Scientist: Which surface does this nanobody cover? Its target is an SCP2 domain-containing protein from Alphaproteobacteria.

Target: MTLRSLADLVNDDVALVRRGRYLSTSFIVGIGKDDWLVTVENGKIADVKTPPPLMASSAFAIRASKSVWDALWKPFPAPGYHDIFAMTKSGEMTIDGDLYPMMANLQYLKDILAAPRGNS

Starting nanobody: EVQLVESGGGLVQPGGSLRLSCVGSGRIFENFRTGWYRQAPGQEPEFLARILRSGIIFYADSVKGRFTISRDLAKSTVYLQMDYLKPEDTAVYYCNAGRRPIGLDAWGQGTQVTVSS

Predicted complex (target, then binder):
């Protein structure tokens, strides 16, 4: 599973989009060596690109190995792999940059990043 | 409560075909994403196919080109057409419906598919 399907998976969920309607931001998802730029506009995924365009900016970055993301995206993740915050505490995920958009919309961001779950 | 019932499983020879049906209560397939999974003994459940509320479809690489998901909203039914079946396709097949990967999902009881000569 990659992030290529993220927009379809998130934007199809009208309740999720409405929950994020006040969030507009862009951020990096690092999957192993590959960076993906995700752009959110009013709770919709407006764009997903890899690699990020030259000159692109982002508010924050969330990075982990491919195996850590695969563990999150299993249909039934093990305890400690179901929640991005648990993995940042264990050091398996790192988050850098302006954390305010993330913390202000934490559950929405967890839900959109969990959207590929079970779709592998 | 949401209820799902799978049918159409059975014994089939390698190379054969089966069509599974998943009948759901109410208008579940108009409002929920629906998917097919399978589980062989001693294995974790394997994702096969999903159709989103909007009609967008995903397939696992292991079945792409051989399996086809479809739906008939008027009959409240989702189908899995399985062609060119192999012994490794032997499993219990489940349909699932929900709005989220976890939480509000409903699952059927499963239908056995056995591919053997």
């Amino acid at each position: 599973m990659t992030l290529r399907s993220l927009a379809d998976l998130v934007n199809d969920d009208v309740a999720l989009v409405r929950r994020g309607r006040y969030l507009s931001t862009s951020f990096i998802v690092g999957i192993g060596k590959d960076d993906w730029l995700v752009t959110v506009e009013n709770g919709k995924i407006a764009d997903v690109k890899t690699p990020p365009p030259l000159m692109a900016s982002s508010a924050f970055a969330i990075r982990a190995s491919k195996s850590v993301w695969d563990a999150l995206w299993k249909p039934f993740p093990a305890p400690g792999y179901h929640d991005i915050f648990a993995m940042t505490k264990s050091g398996e995920m790192t988050i850098d940059g302006d954390l305010y958009p993330m913390m202000a919309n934490l559950q929405y961001l967890k839900d959109i990043l969990a959207a590929p779950r079970g779709n592998s | 409560e949401v209820q799902l019932v799978e049918s159409g499983g059975g014994l089939v020879q390698p190379g054969g075909s089966l069509r599974l049906s998943c009948v759901g209560s109410g208008r579940i397939f108009e409002n929920f994403r629906t998917g097919w999974y399978r589980q062989a003994p001693g294995q974790e459940p394997e994702f096969l196919a999903r159709i989103l509320r909007s009609g967008i479809i995903f397939y696992a690489d292991s079945v792409k080109g051989r399996f086809t998901i479809s739906r008939d909203l008027a009959k409240s039914t989702v189908y899995l057409q399985m062609d060119y079946l192999k012994p490794e396709d032997t499993a219990v097949y489940y349909c699932n419906a929900g709005r989220r990967p976890i939480g509000l999902d409903a699952w059927g009881q499963g239908t056995q598919v056995t591919v053997s000569s």

Colleague: It covers helices near both ends of the target chain, along with neighbouring loops. Each effect rests on a computer's assessment of a predicted interface, so neither structures nor outcomes are measured. Numbering is sequential along each chain and follows no antibody scheme.

Scientist: The starting design is our baseline. In the binder's CDR3 loop, I102 rests against target R117. Does I102->L improve binding?

Colleague: No, it is predicted to be roughly neutral, so the baseline stays. Leucine only grazes target Q107, D111, A114 and R117, apparently offering no better fit.

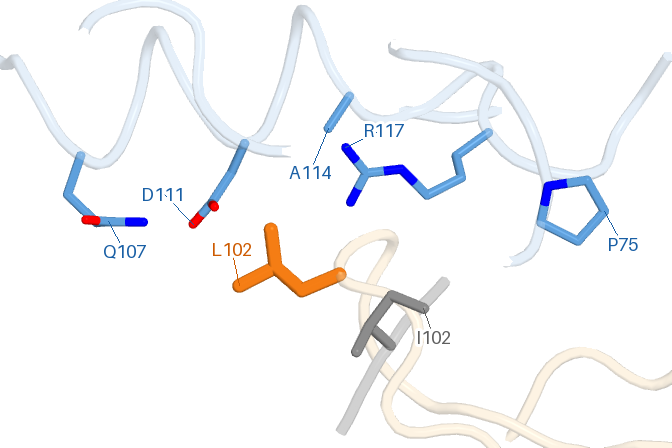
I102->L, with the old side chain gray, the new one orange, and target residues including D111, A114 and R117 blue. The close-ups each come from a single predicted structure, whose polar contacts are dashed; the text goes by what most predictions agree on, which may be fewer bonds.

Scientist: In CDR1, R33 brushes target L9 and A115. Is R33->W expected to keep, gain or lose binding?

Colleague: It is likely to keep it, and the baseline stands. Tryptophan finds no lasting contact, and binder R50 loses its hydrogen bond to target N119, suggesting that neither that bond nor R33 is essential.

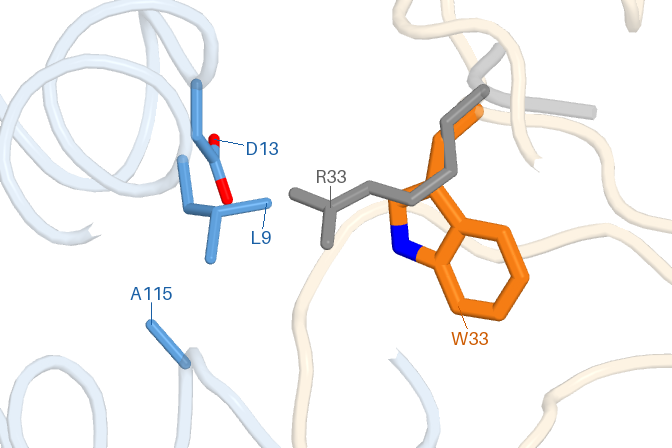
R33->W beside target L9, D13 and A115.

Scientist: In CDR2, S54 hydrogen-bonds to target D12, I56 touches D8, and F58 covers S5, L9 and N119. CDR3's R100 lies near the target's similarly charged R19. How does S54->T/I56->V/F58->S/R100->Y alter recognition?

Colleague: Predicted recognition worsens, and the mutant cannot be placed reliably. Lost hydrophobic coverage may contribute, but no replacement can be singled out.

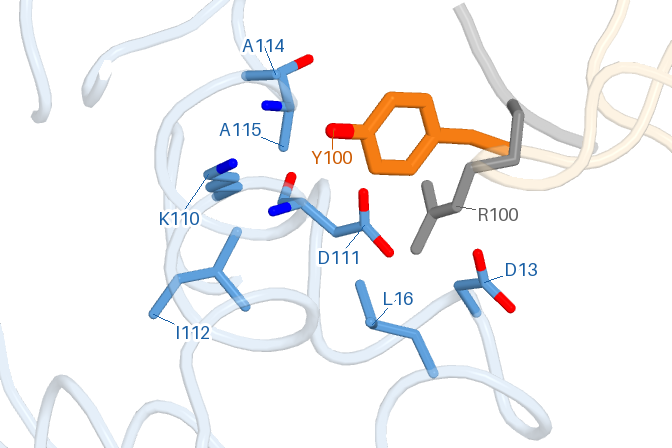
R100->Y, overlaid on the earlier pose, near target D13, L16, D111 and A115.

Scientist: Does R100->E alone, reversing the charge beside target R19, improve binding?

Colleague: No, predicted binding is worse, with no dependable placement. Removing the like charge is not enough, perhaps because the target's acidic D12, D13 and D111 disfavor glutamate.

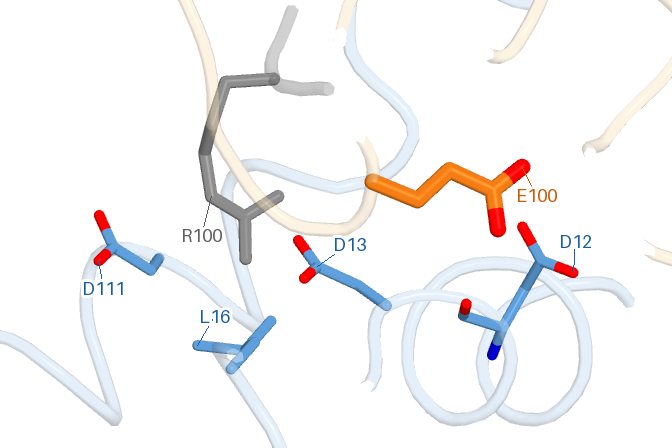
R100->E, overlaid on the earlier pose, near target D12, D13, L16 and D111.

Scientist: Binder R33 skims target L9 and A115, R100 sits near R19, and P101 leans on R117. Should R33->Q/R100->L/P101->S keep, gain or lose binding?

Colleague: It is likely to gain binding, and becomes the baseline. Q33 hydrogen-bonds to target L9's backbone. L100 nestles against target L16 and A115, its backbone bonding to D13. S101 touches target A15 and L16, bonding to D13 through its side chain and to D13 and R19 through its backbone. CDR3 seems better matched to this hydrophobic patch edged with charges, though the three replacements share the credit.

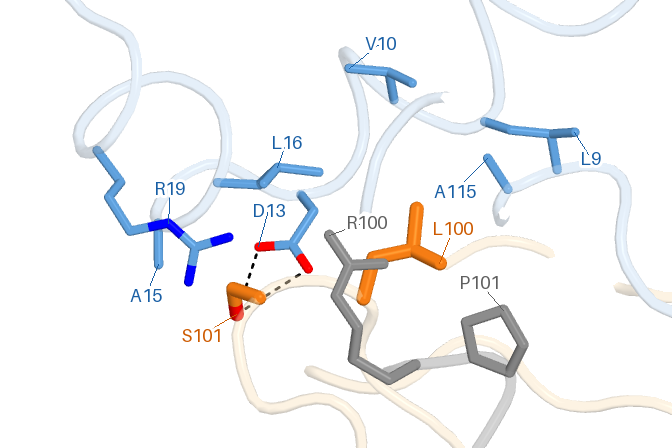
R100->L/P101->S with target D13, A15, L16, R19 and A115.

Scientist: Binder R50 now lightly touches target L9 and R117 through N119, S54 bonds to D12, and S101 to D13 and R19. How does R50->N/S54->G/S101->T alter recognition?

Colleague: Predicted recognition worsens greatly, leaving no trustworthy arrangement. Glycine removes a bonding hydroxyl and threonine may crowd its site, but the cause is unresolved.

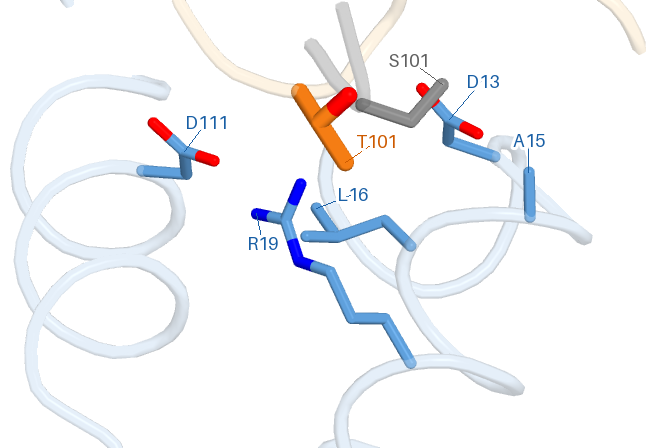
S101->T, overlaid on the earlier pose, near target D13, A15, L16 and R19.

Scientist: Binder F58 lies against target S5 and L9. Does F58->L improve binding?

Colleague: No, it is roughly neutral in the prediction and is not adopted here. Leucine retains the contact with target L9, so an aromatic ring seems unnecessary.

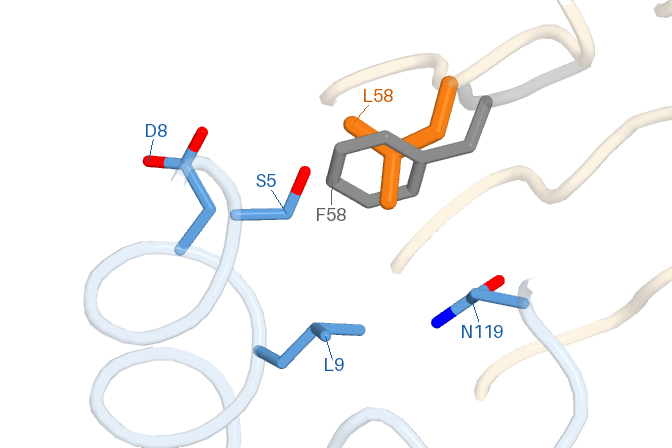
F58->L with target S5, D8, L9 and N119.

Scientist: In CDR2, G55 has no stable contact and I56 meets target D8, while CDR3's R99 grazes D13 and A15. Is G55->V/I56->S/R99->S expected to keep, gain or lose binding?

Colleague: It is likely to lose a great deal, and its position is uncertain. Valine might strain a turn that needs glycine, or serine might give up useful packing.

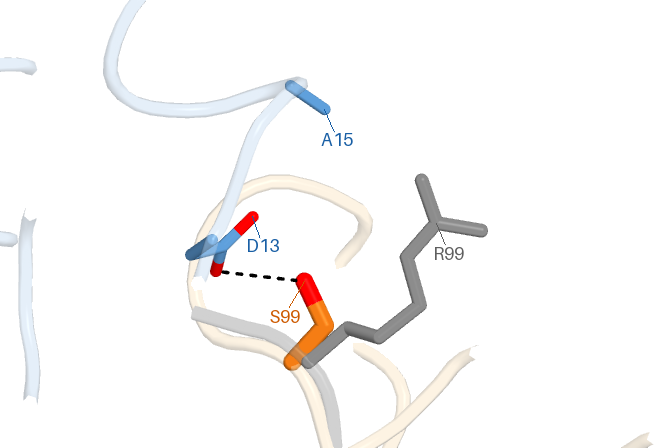
R99->S beside target D13 and A15.

Scientist: CDR2's R53 holds target D12 through hydrogen bonds and a salt bridge. How does R53->Y alter recognition?

Colleague: Modelled recognition worsens sharply, with no reliable placement. A rigid aromatic ring may fit poorly where flexible arginine reaches around target D12.

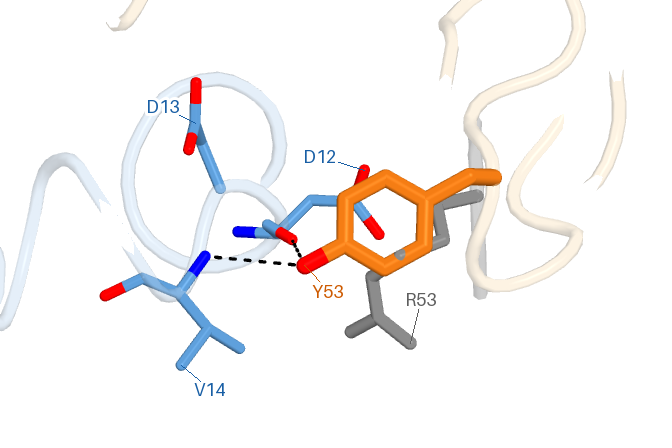
R53->Y beside target D12, D13 and V14.

Scientist: Binder R50 skims the target around G118, R53 holds D12, F58 covers S5 and L9, and S101 bonds to D13 and R19. Does R50->T/R53->K/F58->I/S101->L improve binding?

Colleague: No, predicted binding is far worse, and no convincing complex emerges. Disturbing the bonds to target D12 and D13 together is a possible cause.

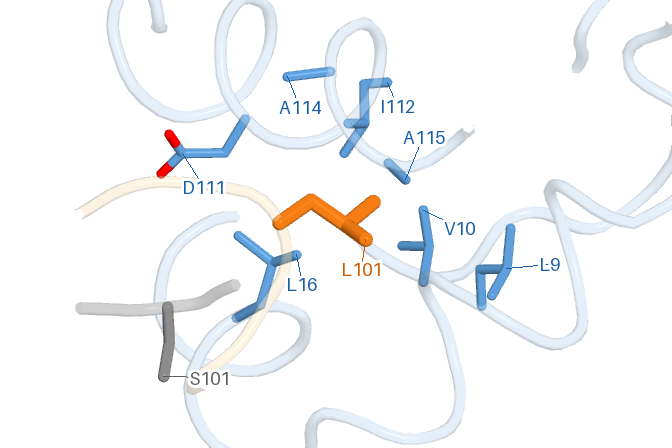
S101->L, overlaid on the earlier pose, near target L9, V10, L16 and A115.

Scientist: CDR1's T34 and CDR3's G98 and D105 make no steady contact, while F58 touches target S5 and L9. Should T34->V/F58->L/G98->M/D105->F keep, gain or lose binding?

Colleague: It is likely to gain substantially, and all four replacements enter the baseline. M98 reaches target G118, F105 lies against R117, and L58 retains L9, while V34 has no stable contact. Binder Q33 and Y37 gain hydrogen bonds to target D12 and the R117 backbone, respectively. Added packing near the target's C-terminus plausibly helps, though only F58->L has appeared alone, and it is neutral there.

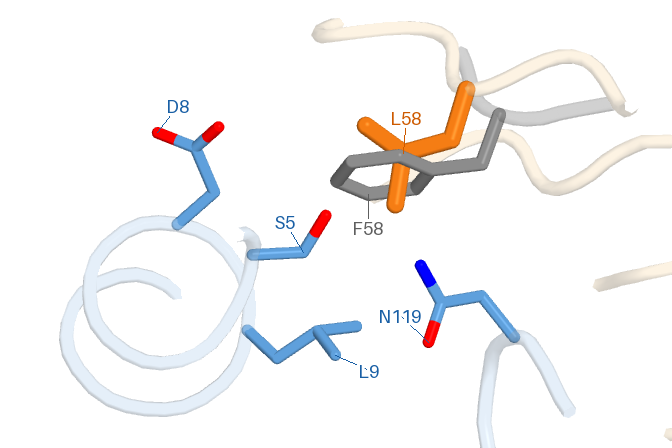
F58->L near target S5, D8, L9 and N119.

Scientist: CDR1's F29 has no lasting contact with the target. How does F29->T alter recognition?

Colleague: Predicted recognition improves, making this the baseline. Threonine has no steady contact either. Binder I56 and L58 pick up target D8 and S5, respectively, while R53 loses its salt bridge to target D12. These contacts do not clearly explain the gain.

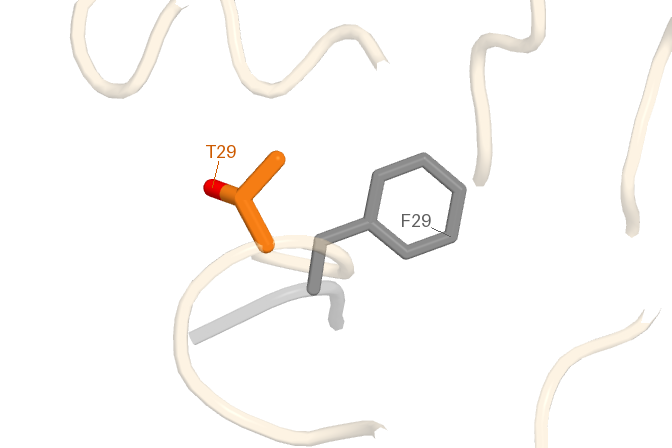
F29->T, with no target residue close enough to draw.

Scientist: CDR2's L52 covers target D8, L9 and D12, and S54 bonds to D12. CDR3's L100 sits among target L9, V10, L16 and A115, and F105 meets P75 and R117. Does L52->P/S54->W/L100->I/F105->L improve binding?

Colleague: No, computed binding is much worse, without a dependable arrangement. Proline and bulky tryptophan could distort CDR2, though the CDR3 replacements may also matter.

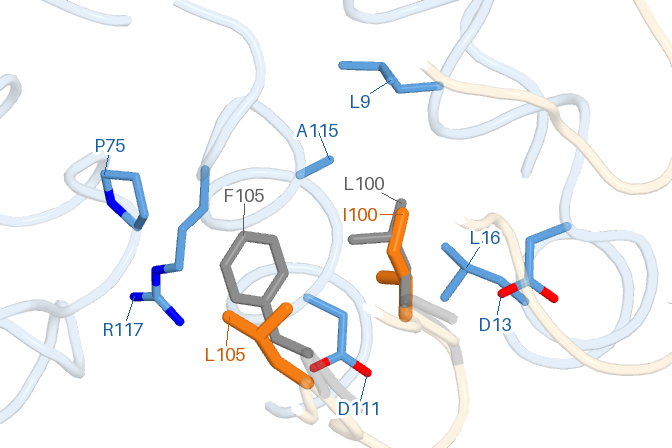
L100->I/F105->L with target L9, L16, P75, A115 and R117.

Scientist: CDR1's F32 lacks a steady contact, R53 bonds to target D12, and M98 touches target G118. Is F32->Y/R53->S/M98->A expected to keep, gain or lose binding?

Colleague: A large loss is likely. S53 still bonds to target D12, but neither Y32 nor A98 holds a contact. Binder Y37 and R50 trade their bonds to the target's R117 and G118 backbones for bonds one residue along. Losing methionine's bulk may contribute to that shift.

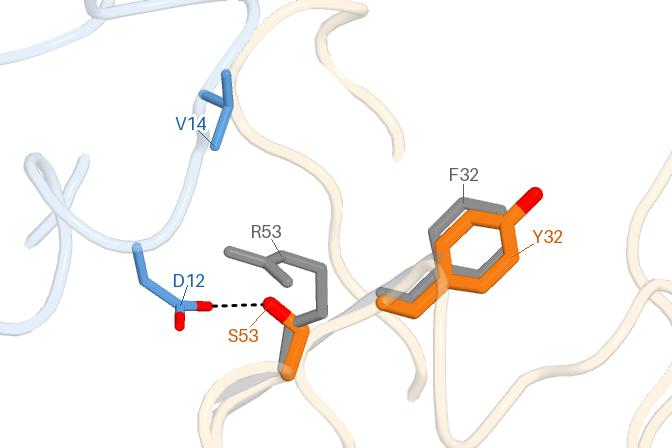
F32->Y/R53->S with target D12 and V14.

Scientist: Binder R99 only brushes target D13 and A15. How does R99->S alone alter recognition?

Colleague: Predicted recognition is essentially unchanged, and the baseline keeps arginine. Serine grazes target D13, while binder R53 forms salt bridges with D12 and D13. This suggests that the earlier loss with G55->V/I56->S/R99->S involves its CDR2 replacements.

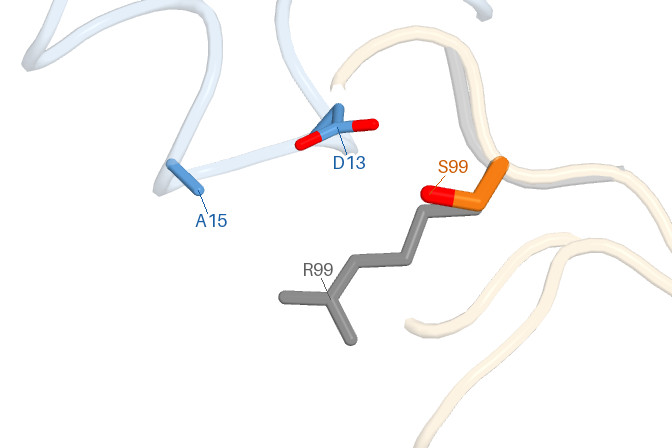
R99->S near target D13 and A15.

Scientist: Binder R50 bonds to target G118's backbone, L52 covers D8, L9 and D12, and both R53 and S54 bond to D12. Does R50->T/L52->Q/R53->F/S54->Y improve binding?

Colleague: No, it is predicted to be far worse, and cannot be positioned confidently. Replacing so much of CDR2 probably disrupts its fit around target D12.

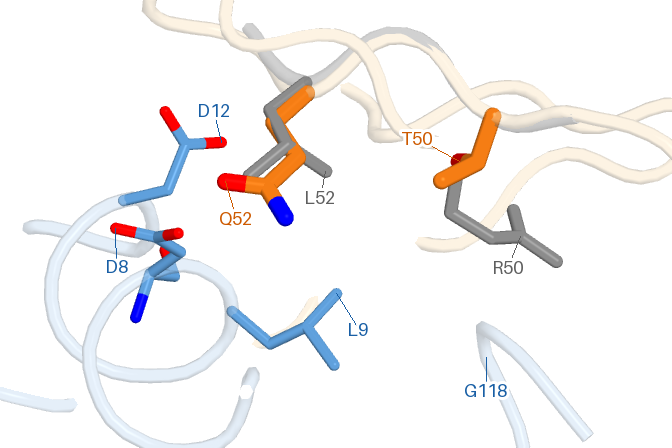
R50->T/L52->Q, overlaid on the earlier pose, near target D8, L9, D12 and G118.

Scientist: Binder R53 bonds to target D12, I56 touches D8, R99 skims D13 and A15, and L100 contacts L9, V10, L16 and A115. Should R53->K/I56->S/R99->K/L100->V keep, gain or lose binding?

Colleague: It is likely to lose binding. K53 and V100 keep their backbone bonds to target D12 and D13, and K99 grazes D13. However, S56 lets go of target D8, and V100 misses L9 and V10 while adding D111. Thinner hydrophobic packing may be responsible.

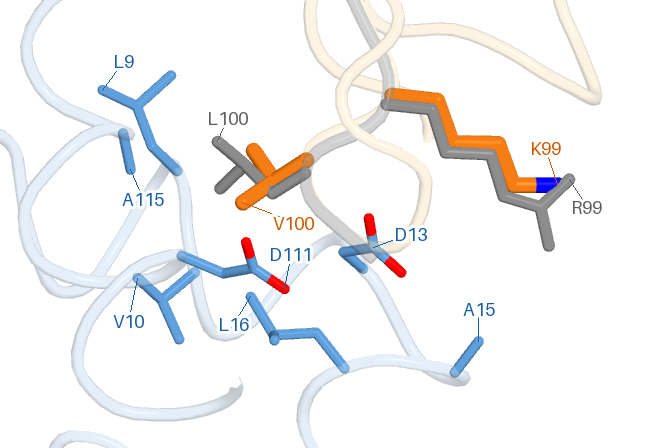
R99->K/L100->V with target L9, V10, D13, L16 and A115.

Scientist: Binder L52 and R53 meet the target around D12, while S101 bonds to target D13 and R19. How does L52->P/R53->Q/S101->D alter recognition?

Colleague: Modelled recognition worsens greatly, with no credible placement. Proline could bend CDR2 and aspartate could repel target D13, but their effects are not separated.

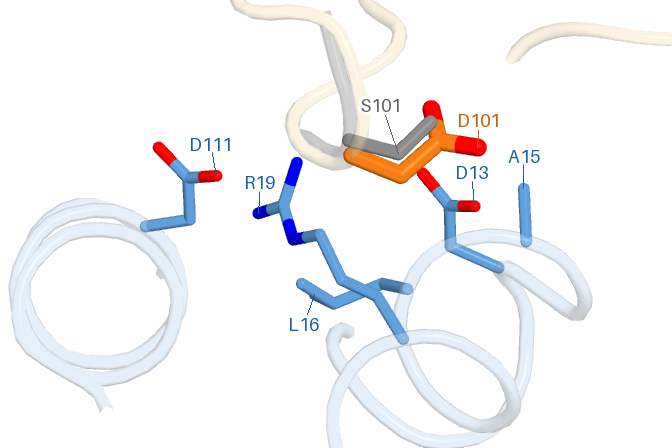
S101->D, overlaid on the earlier pose, near target D13, L16, R19 and D111.

Scientist: Binder M98 rests on target G118, S101 bonds to D13 and R19, and F105 lies against P75 and R117. Does M98->Q/S101->N/F105->L improve binding?

Colleague: No, expected binding is far worse. Q98 and L105 make no stable contact. N101 keeps the backbone bonds, but its side chain bonds to target R19 instead of D13. As in the mutant carrying M98->A, the bonds from binder Y37 and R50 to the target's R117 and G118 backbones disappear, suggesting that nearby packing supports them.

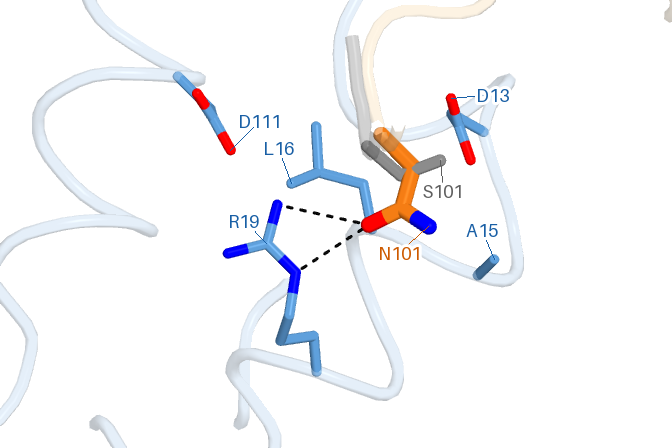
S101->N with target D13, A15, L16 and R19.

Scientist: Which design comes out best overall?

Colleague: The baseline carrying F29->T/R33->Q/T34->V/F58->L/G98->M/R100->L/P101->S/D105->F. Its interface is confidently modelled, and its predicted binding is far better than the starting design's.

Its sequence is: EVQLVESGGGLVQPGGSLRLSCVGSGRITENFQVGWYRQAPGQEPEFLARILRSGIILYADSVKGRFTISRDLAKSTVYLQMDYLKPEDTAVYYCNAMRLSIGLFAWGQGTQVTVSS

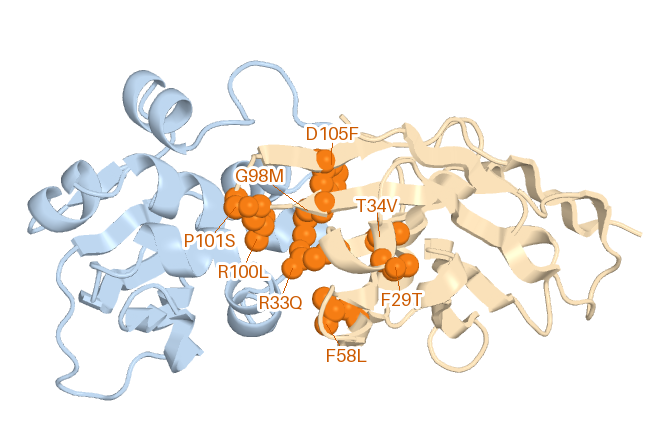
The whole final complex, with the target pale blue, the binder pale orange, and side chains that differ from the start as orange spheres.

Scientist: What does this target want from a binder?

Colleague: The predictions favor hydrogen bonds to target D12 and D13, surrounded by hydrophobic packing. Binder Q33, R53 and S54 engage D12, while a small hydroxyl side chain at 101 and the CDR3 backbone engage D13. Leucine at binder 100 covers target L9, V10, L16 and A115. Hydrophobic residues at binder 52, 56 and 58 cover the area around target D8 and L9, with either leucine or phenylalanine serving at 58.

Around target P75, F76, R117 and G118, the predictions favor large nonpolar side chains at binder 98 and 105, alongside R50 and framework Y37, P45, F47 and W107. Threonine is preferred to phenylalanine at binder 29, apparently indirectly, while 99 and 102 each tolerate the single replacement tried alone.

They disfavor tyrosine at binder 53 and glutamate at 100. Less certainly, because these replacements come in groups, they also argue against proline at 52, bulky rings at 54, replacing serine at 101, and giving up the packing at 98 and 105.